# Side-chain replacements in a nanobody directed at 7-cyano-7-deazaguanine reductase

The target is a bacterial NADPH-dependent 7-cyano-7-deazaguanine reductase. The site considered here spans helices, strands and loops, and mixes hydrophobic side chains with charged, mostly acidic ones.

Target sequence: MVEAEGRRYPFASVEALTPEVLETFPFEYAGREALVEITTDEFTAVCPYSGLPDFGTLTVRYLPAGSCIELKSFKYYLTSFRNVGIYQEHAAPRILDDLVACCAPPWMEVVLDYRLRGGIHTVVTVSHGRR

Starting nanobody (VHH, 122 residues): QVQLQESGGGLVQPGGSLRLSCAASGFTFSAYKMSWVRQAPGEGREWVSSIRGGTGTAYYADSVKGRFTIARDNVKNTLYLLMDSLKSDDTAVYYCAKRGFGSAGYDEYDYWGQGTQVTVSS

The two are predicted to dock like this:
């Protein structure tokens, strides 16, 4: 498909994302409620309209039941977004879906807090399950 | 000690089918993602498929989607790969694999079995 939709910079589709690289390890404190919070300010993906990068702070909060997210693999998974065209509103739901498929937490929240772009600040919050 | 033993390989004609098995021991099998990786003669290793222990979510390389099915039996600690519509390009040694975690955390080696040969030829 020719990139004829007015785009000036190429980018990959969401099929380039690599959720299969995510790893887990056992949560060894069955019955204990633990709130895990993972934060990075290094998130980036590509705006499909402009072909320019979006930057944001990603926060994941979850309650492990049997599995915890392995953080080295999570970094590689997030890095798969770096050349992928995805709307600001869609990245957080996709990350949530991939992490839920990975470790099936009773509750998880994903927040993407994007850097200001054109004077507009976008924060996307999505959640799974009940806390 | 992590131990992985593949079996079920063989010679088949194009369009044929095989089922690979991998017996696992030495770790809590049901807690870990398990993978199949293959290596054709003179080539690097190619990831084929993975399946998660908890959720059962399966992933496939584009080259095998729709033809291969990964499955696991967490009671028998056995990983399976059902291969249908085999092509000559599927000829390879197939390995059952697991990522490892060393004493320093999560940057350690993957564990592999000895491999089982699959040959697809007319």
């Amino acid at each position: 498909m020719v990139e004829a939709e007015g785009r000036r910079y190429p980018f990959a589709s969401v099929e380039a994302l690599t959720p299969e690289v995510l790893e887990t390890f056992p949560f060894e404190y069955a019955g204990r409620e633990a709130l895990v919070e993972i934060t990075t300010d290094e998130f980036t993906a590509v705006c499909p309209y402009s072909g320019l990068p979006d930057f944001g702070t990603l926060t994941v909060r979850y309650l492990p039941a049997g599995s915890c997210i392995e953080l080295k693999s999570f970094k590689y998974y997030l890095t798969s977004f770096r050349n992928v065209g995805i709307y600001q509103e869609h990245a957080a739901p996709r990350i949530l879906d991939d992490l839920v498929a990975c470790c099936a937490p009773p509750w998880m929240e994903v927040v993407l807090d994007y850097r200001l772009r054109g004077g507009i600040h976008t924060v996307v919050t999505v959640s799974h399950g009940r806390r | 000690q992590v131990q992985l033993q593949e079996s079920g390989g063989g010679l088949v004609q194009p369009g044929g089918s095989l089922r690979l098995s991998c017996a696992a021991s030495g770790f809590t099998f049901s807690a870990y993602k398990m993978s199949w990786v293959r290596q054709a003669p003179g080539e690097g290793r190619e990831w084929v498929s993975s399946i998660r222990g908890g959720t059962g979510t399966a992933y496939y390389a584009d080259s095998v989607k729709g033809r291969f099915t990964i499955a696991r039996d967490n009671v028998k600690n056995t990983l399976y790969l059902l291969m249908d519509s085999l092509k000559s390009d599927d000829t390879a040694v197939y390995y059952c694999a697991k990522r490892g975690f060393g004493s320093a955390g999560y940057d350690e080696y993957d564990y592999w079995g000895q491999g089982t040969q699959v040959t697809v030829s007319s």

Residues are numbered sequentially along each chain, without an antibody numbering scheme. All structures and outcomes are computed predictions, and real binding may differ. Each candidate is made from and compared with the working design, the best one so far. The starting nanobody has no reliably predicted position on the target.

## T55->Y and T57->W

Carrying T55->Y and T57->W, the binder is predicted to bind worse than the working design. Two small polar CDR2 residues become large aromatics, but neither design docks reliably, so contacts cannot explain the decline.

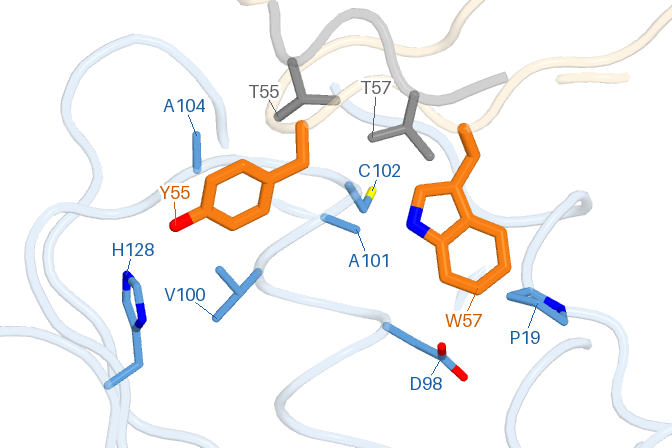
T55->Y and T57->W near target P19, V100, A101 and C102, with old side chains gray, new ones orange and target residues blue. In every panel, a dashed line is a polar contact in that particular model; some don't hold up in repeat predictions, and the text doesn't count them.

## A31->T and R99->D

The variant with A31->T and R99->D is expected to bind less tightly than the working design. CDR1 gains a hydroxyl and a CDR3 charge turns negative. The binding geometry remains uncertain, and the two effects cannot be separated.

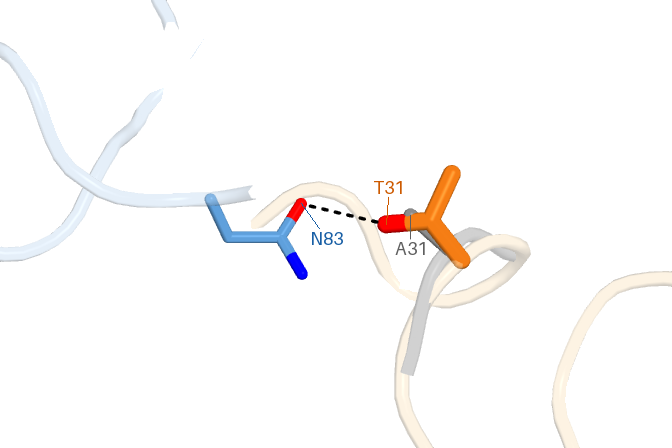
A31->T near target N83, with the old binder laid onto the new pose.

## T55->Y

When T55->Y alone is introduced into the working design, predicted binding is weakened. The aromatic ring is thus unfavorable in CDR2 even without the nearby tryptophan, though no dependable pose shows why.

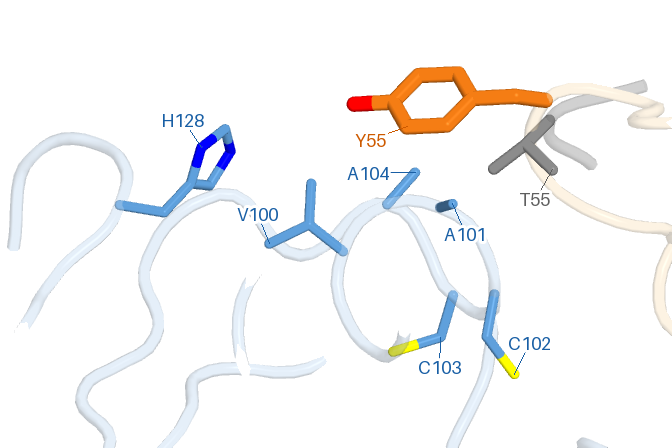
T55->Y beside target residues V100 to A104 and H128.

## T55->G

With T55->G in place, the binder is predicted to underperform the working design. Removing this side chain frees the backbone but leaves docking unresolved. Threonine fares better here than either the larger or the smaller residue tried.

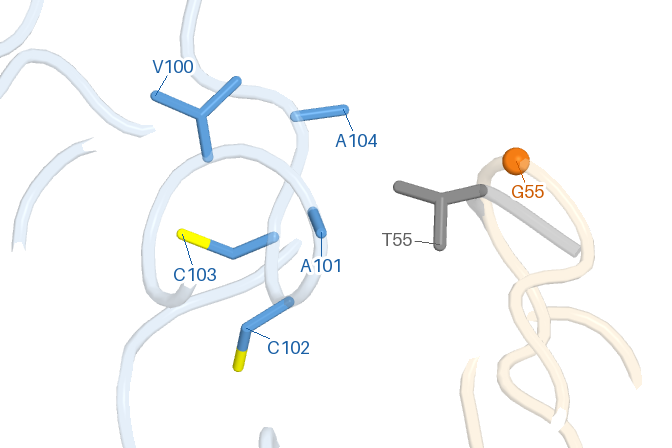
T55->G beside target residues V100 to A104.

## R99->K

Introducing R99->K lowers the binder's predicted affinity. Lysine keeps the positive charge in CDR3 but lacks arginine's broad guanidinium group, a difference that cannot be tied to contacts without a reliable pose. The starting sequence remains the working design.

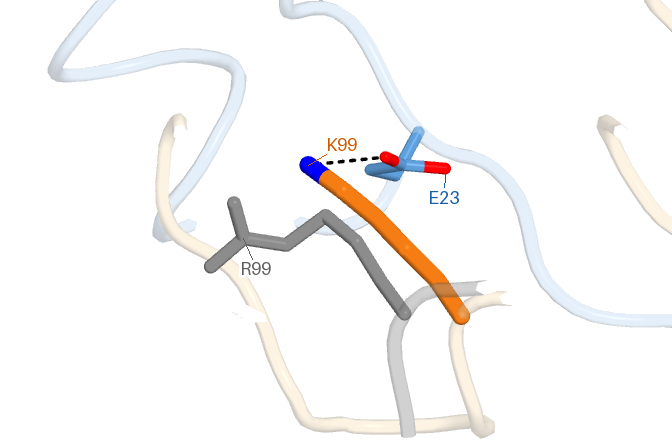
R99->K near target E23.

## R52->H

Following R52->H, the modelled complex is more stable. The binder now takes a defined position, with H52 in CDR2 resting against target L22 and C102. A compact ring plausibly suits this hydrophobic patch better than a long, charged chain. This candidate becomes the working design.

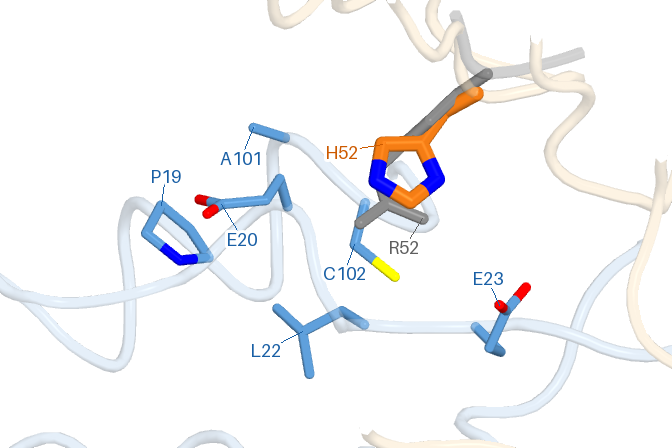
R52->H among target P19, L22, A101 and C102.

## Y59->E

Carrying Y59->E, the binder is predicted to bind far worse than the working design. Y59 in CDR2 lies against target P19 and E20, whereas the variant has no reliable pose. Glutamate probably both sacrifices ring packing on the proline and repels target E20.

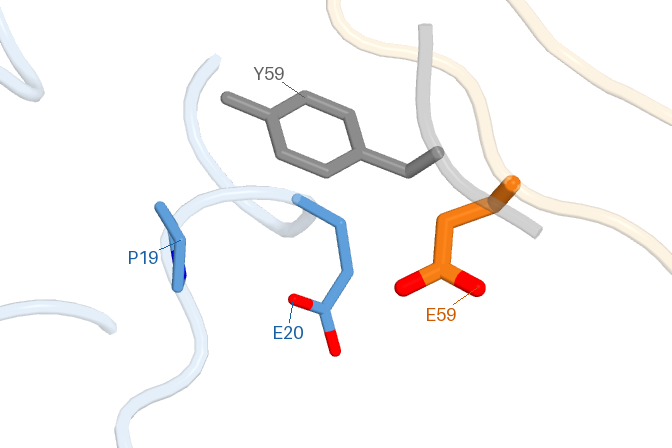
Y59->E beside target P19 and E20.

## F101->K and Y106->V

The variant with F101->K and Y106->V is expected to bind about as tightly as the working design. In CDR3, F101 contacts target F25 and E70, while K101 keeps only F25. Binder Y106 hydrogen-bonds to target T18 and touches V21, but V106 finds no consistent partner. The backbone of binder G102 also loses its hydrogen bond to target K72.

These lost contacts appear dispensable, unless the replacements offset each other. Neither is carried forward.

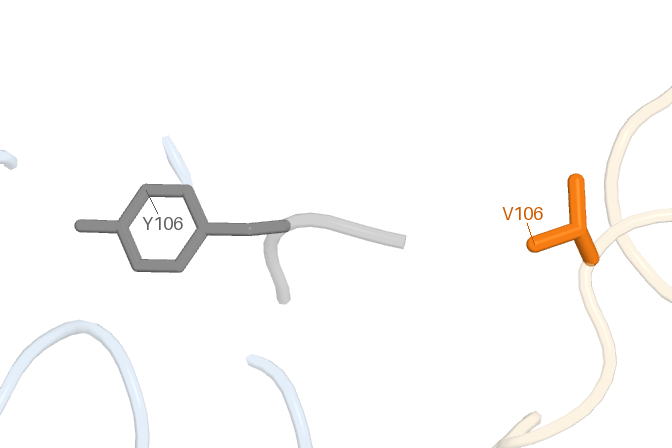
Y106->V, with the old binder laid onto the new pose and no target residue near enough to draw.

## H52->I

When H52->I is introduced into the working design, modelled binding is weakened. Isoleucine keeps the contact with target C102 but loses L22, and binder K33 loses its hydrogen bond to the L22 backbone. Hydrophobicity alone seems insufficient, and the flat shape of histidine may matter.

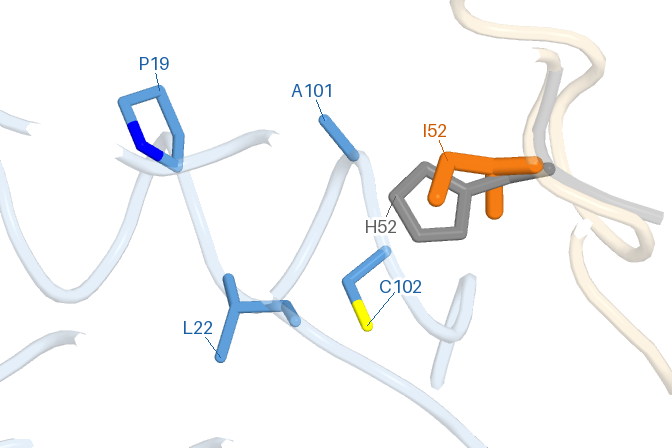
H52->I among target P19, L22, A101 and C102.

## H52->R and Y106->G

With H52->R and Y106->G in place, the binder is predicted to underperform the working design. Arginine preserves packing against target L22 and C102 and adds hydrogen bonds to the backbone of P19 and L22. Glycine gives up the tyrosine's contacts with target T18 and V21, and the bond from binder G102 to target K72 disappears. The added hydrogen bonds bring no net benefit, although neither replacement can be blamed individually.

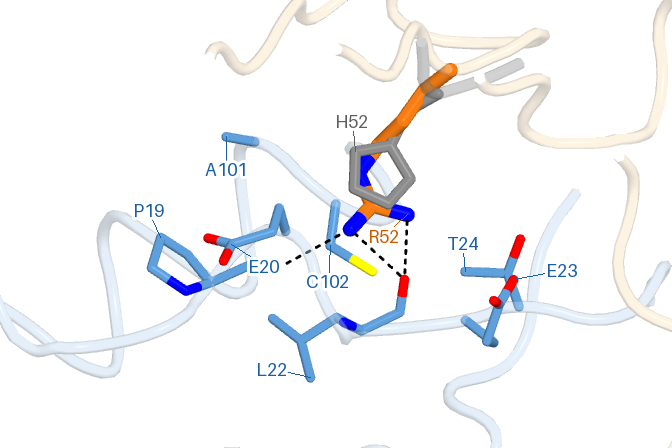
H52->R among target P19, L22, E23 and C102.

## R99->E and A104->R

Introducing R99->E and A104->R sharply lowers predicted affinity. In the working design, binder R99 forms a salt bridge with target E23, and binder A104 sits against target S73. The variant cannot be placed with confidence. Repulsion between binder E99 and target E23 is a likely cause, but the bulky new arginine in CDR3 may contribute.

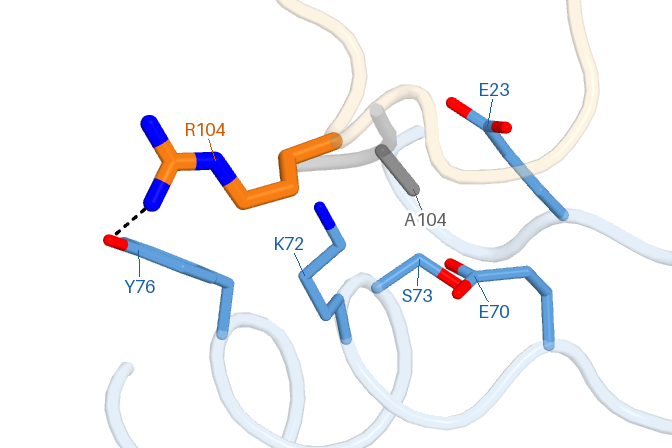
Binder A104->R near target E23, E70, K72, S73 and Y76.

## A31->I and H52->K

Following A31->I and H52->K, the complex is predicted to be far less stable. Beforehand, binder A31 touches target P26 and hydrogen-bonds through its backbone to T24, while binder H52 covers target L22 and C102. Afterwards no reliable pose remains. Lysine may suit that hydrophobic patch poorly, though the larger residue in CDR1 could also play a part.

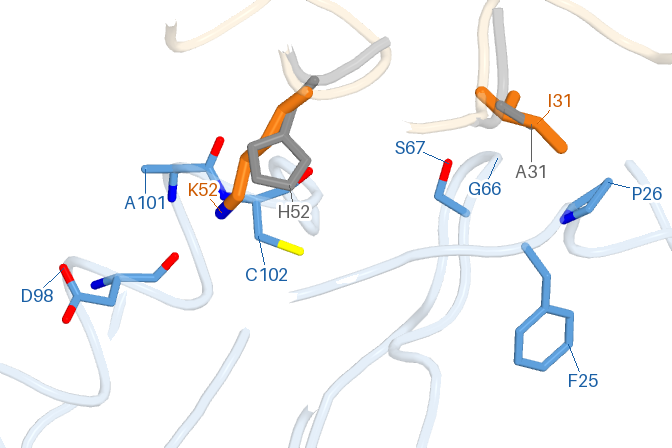
A31->I and H52->K near target F25, P26, A101 and C102, with the variant laid onto the earlier design's pose.

## G102->S and Y106->G

Carrying G102->S and Y106->G, the binder is predicted to bind far better than the working design. Locally, CDR3 loses contacts. S102 lacks the glycine's backbone hydrogen bond to target K72, and G106 only grazes K72, where the tyrosine reached target T18 and V21.

The gains appear in CDR2. Binder H52 now also meets target A101, binder G54 forms a backbone-to-backbone hydrogen bond with target C102, and binder T55 exchanges its contact with target A104 for V100. Binder T57 loses its hydrogen bond to the target A101 backbone.

Reshaping CDR3 may let CDR2 settle more favorably against the end of the target helix. The credit belongs to the pair, and both replacements join H52 in the working design.

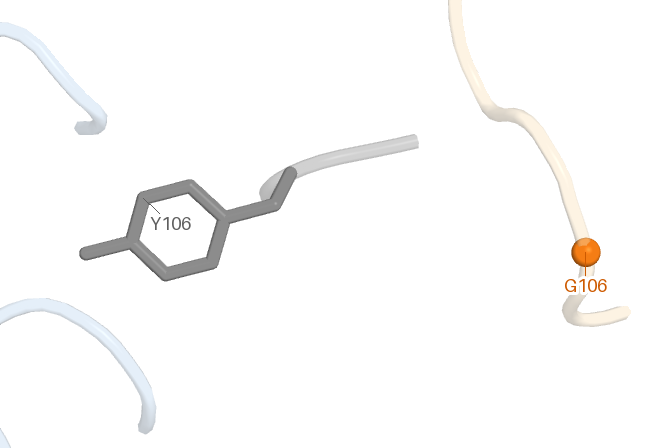
Y106->G, with the old binder laid onto the new pose and no target residue within drawing distance.

## Y32->S and G105->D

The variant with Y32->S and G105->D is expected to bind much less tightly than the working design. Y32 in CDR1 rests on target P26, whereas serine makes no lasting contact. Binder D105, like the glycine, only brushes target K72. Binder A31 also loses target P26, and binder G54 and T55 lose their links to target C102 and V100, respectively. The missing ring may loosen the wider interface, although aspartate could also constrain CDR3.

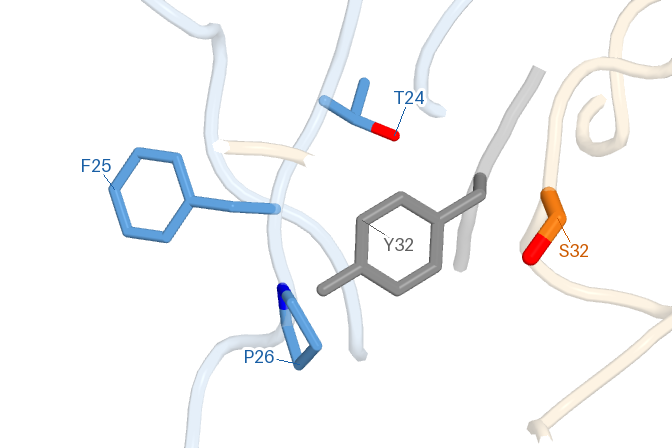
Y32->S beside target T24, F25 and P26.

## G53->Y

When G53->Y is introduced into the working design, predicted binding is greatly weakened. Like glycine, tyrosine makes only marginal contact with target C102, but its CDR2 neighbors suffer. Binder H52 loses target A101, G54 its backbone bond to target C102, and T55 its packing against target V100. A new hydrogen bond from the binder A31 backbone to target S67 does not compensate. The loop probably needs glycine's small size or flexibility here.

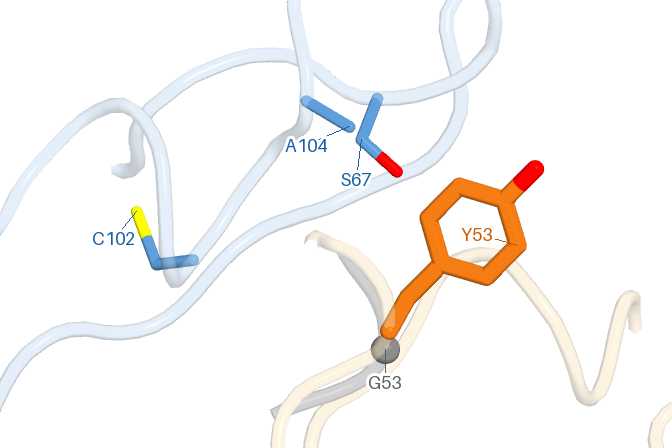
G53->Y near target S67, C102 and A104.

## A31->I and Y32->S

With A31->I and Y32->S in place, the binder is predicted to fall far short of the working design. I31 retains alanine's backbone bond to target T24 and its contact with P26, while S32 again lacks the tyrosine's packing against P26. Both candidates containing Y32->S fare badly, which points to the ring without isolating it.

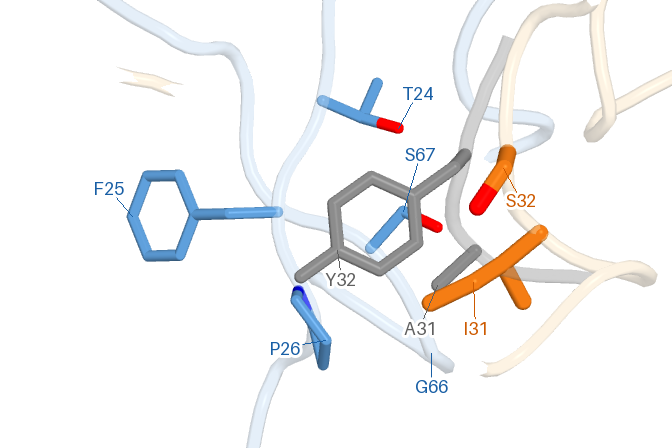
A31->I and Y32->S near target T24, F25, P26 and S67.

## G54->R and R99->G

Introducing G54->R and R99->G greatly lowers predicted affinity. R54 touches target G66 and hydrogen-bonds to S67, in place of glycine's backbone bond to target C102. G99 cannot form the salt bridge with target E23. Binder H52 loses target A101, and binder T55 loses both target V100 and its backbone pairing with A101. Earlier contacts return, from binder T55 to target A104 and from binder T57 to the target A101 backbone. Either the rearranged CDR2 or the missing charge pair could account for the decline.

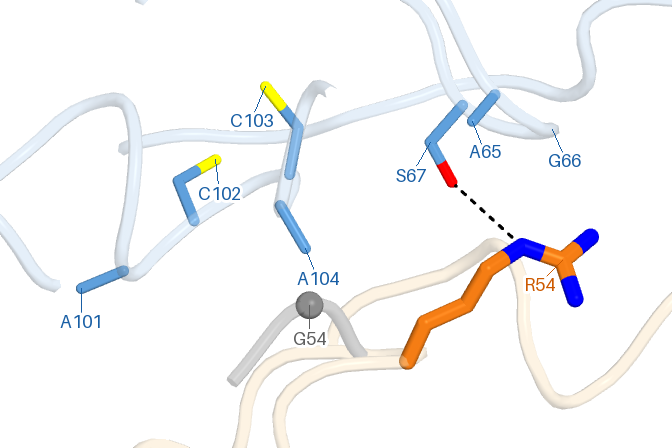
G54->R near target G66, S67, A101 and C102.

## The design with R52->H, G102->S and Y106->G

The best design carries these three replacements and is predicted to bind far better than the starting nanobody. Its interface is modelled with moderate confidence.

Final sequence: QVQLQESGGGLVQPGGSLRLSCAASGFTFSAYKMSWVRQAPGEGREWVSSIHGGTGTAYYADSVKGRFTIARDNVKNTLYLLMDSLKSDDTAVYYCAKRGFSSAGGDEYDYWGQGTQVTVSS

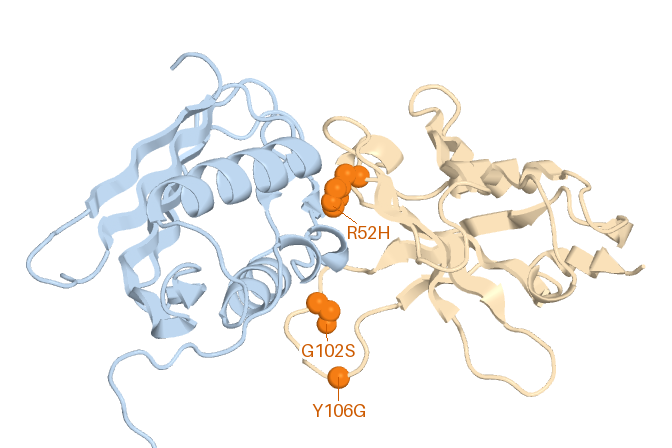
The final complex, with the target pale blue, the binder pale orange and side chains that differ from the start as orange spheres.

## What the predictions favor

The predictions favor a compact CDR2 fitted against target L22 and V100 to C102. Histidine is preferred at binder position 52, with glycines at 53 and 54 and threonine at 55, an arrangement that permits backbone hydrogen bonds to target A101 and C102. Binder tyrosines 32 and 59 cover target P26 and P19, respectively, and binder K33 and R99 supply positive charge to target E23. In CDR3, serine at 102 with glycine at 106 is favored despite little direct contact.

Changes to avoid are bulk at binder positions 53 and 54, loss of the rings at 32, 52 and 59, and acidic residues facing target E20 or E23, although several of these lessons rest on paired replacements. A new hydrogen bond appears to be worth little if it comes at the cost of the CDR2 fit.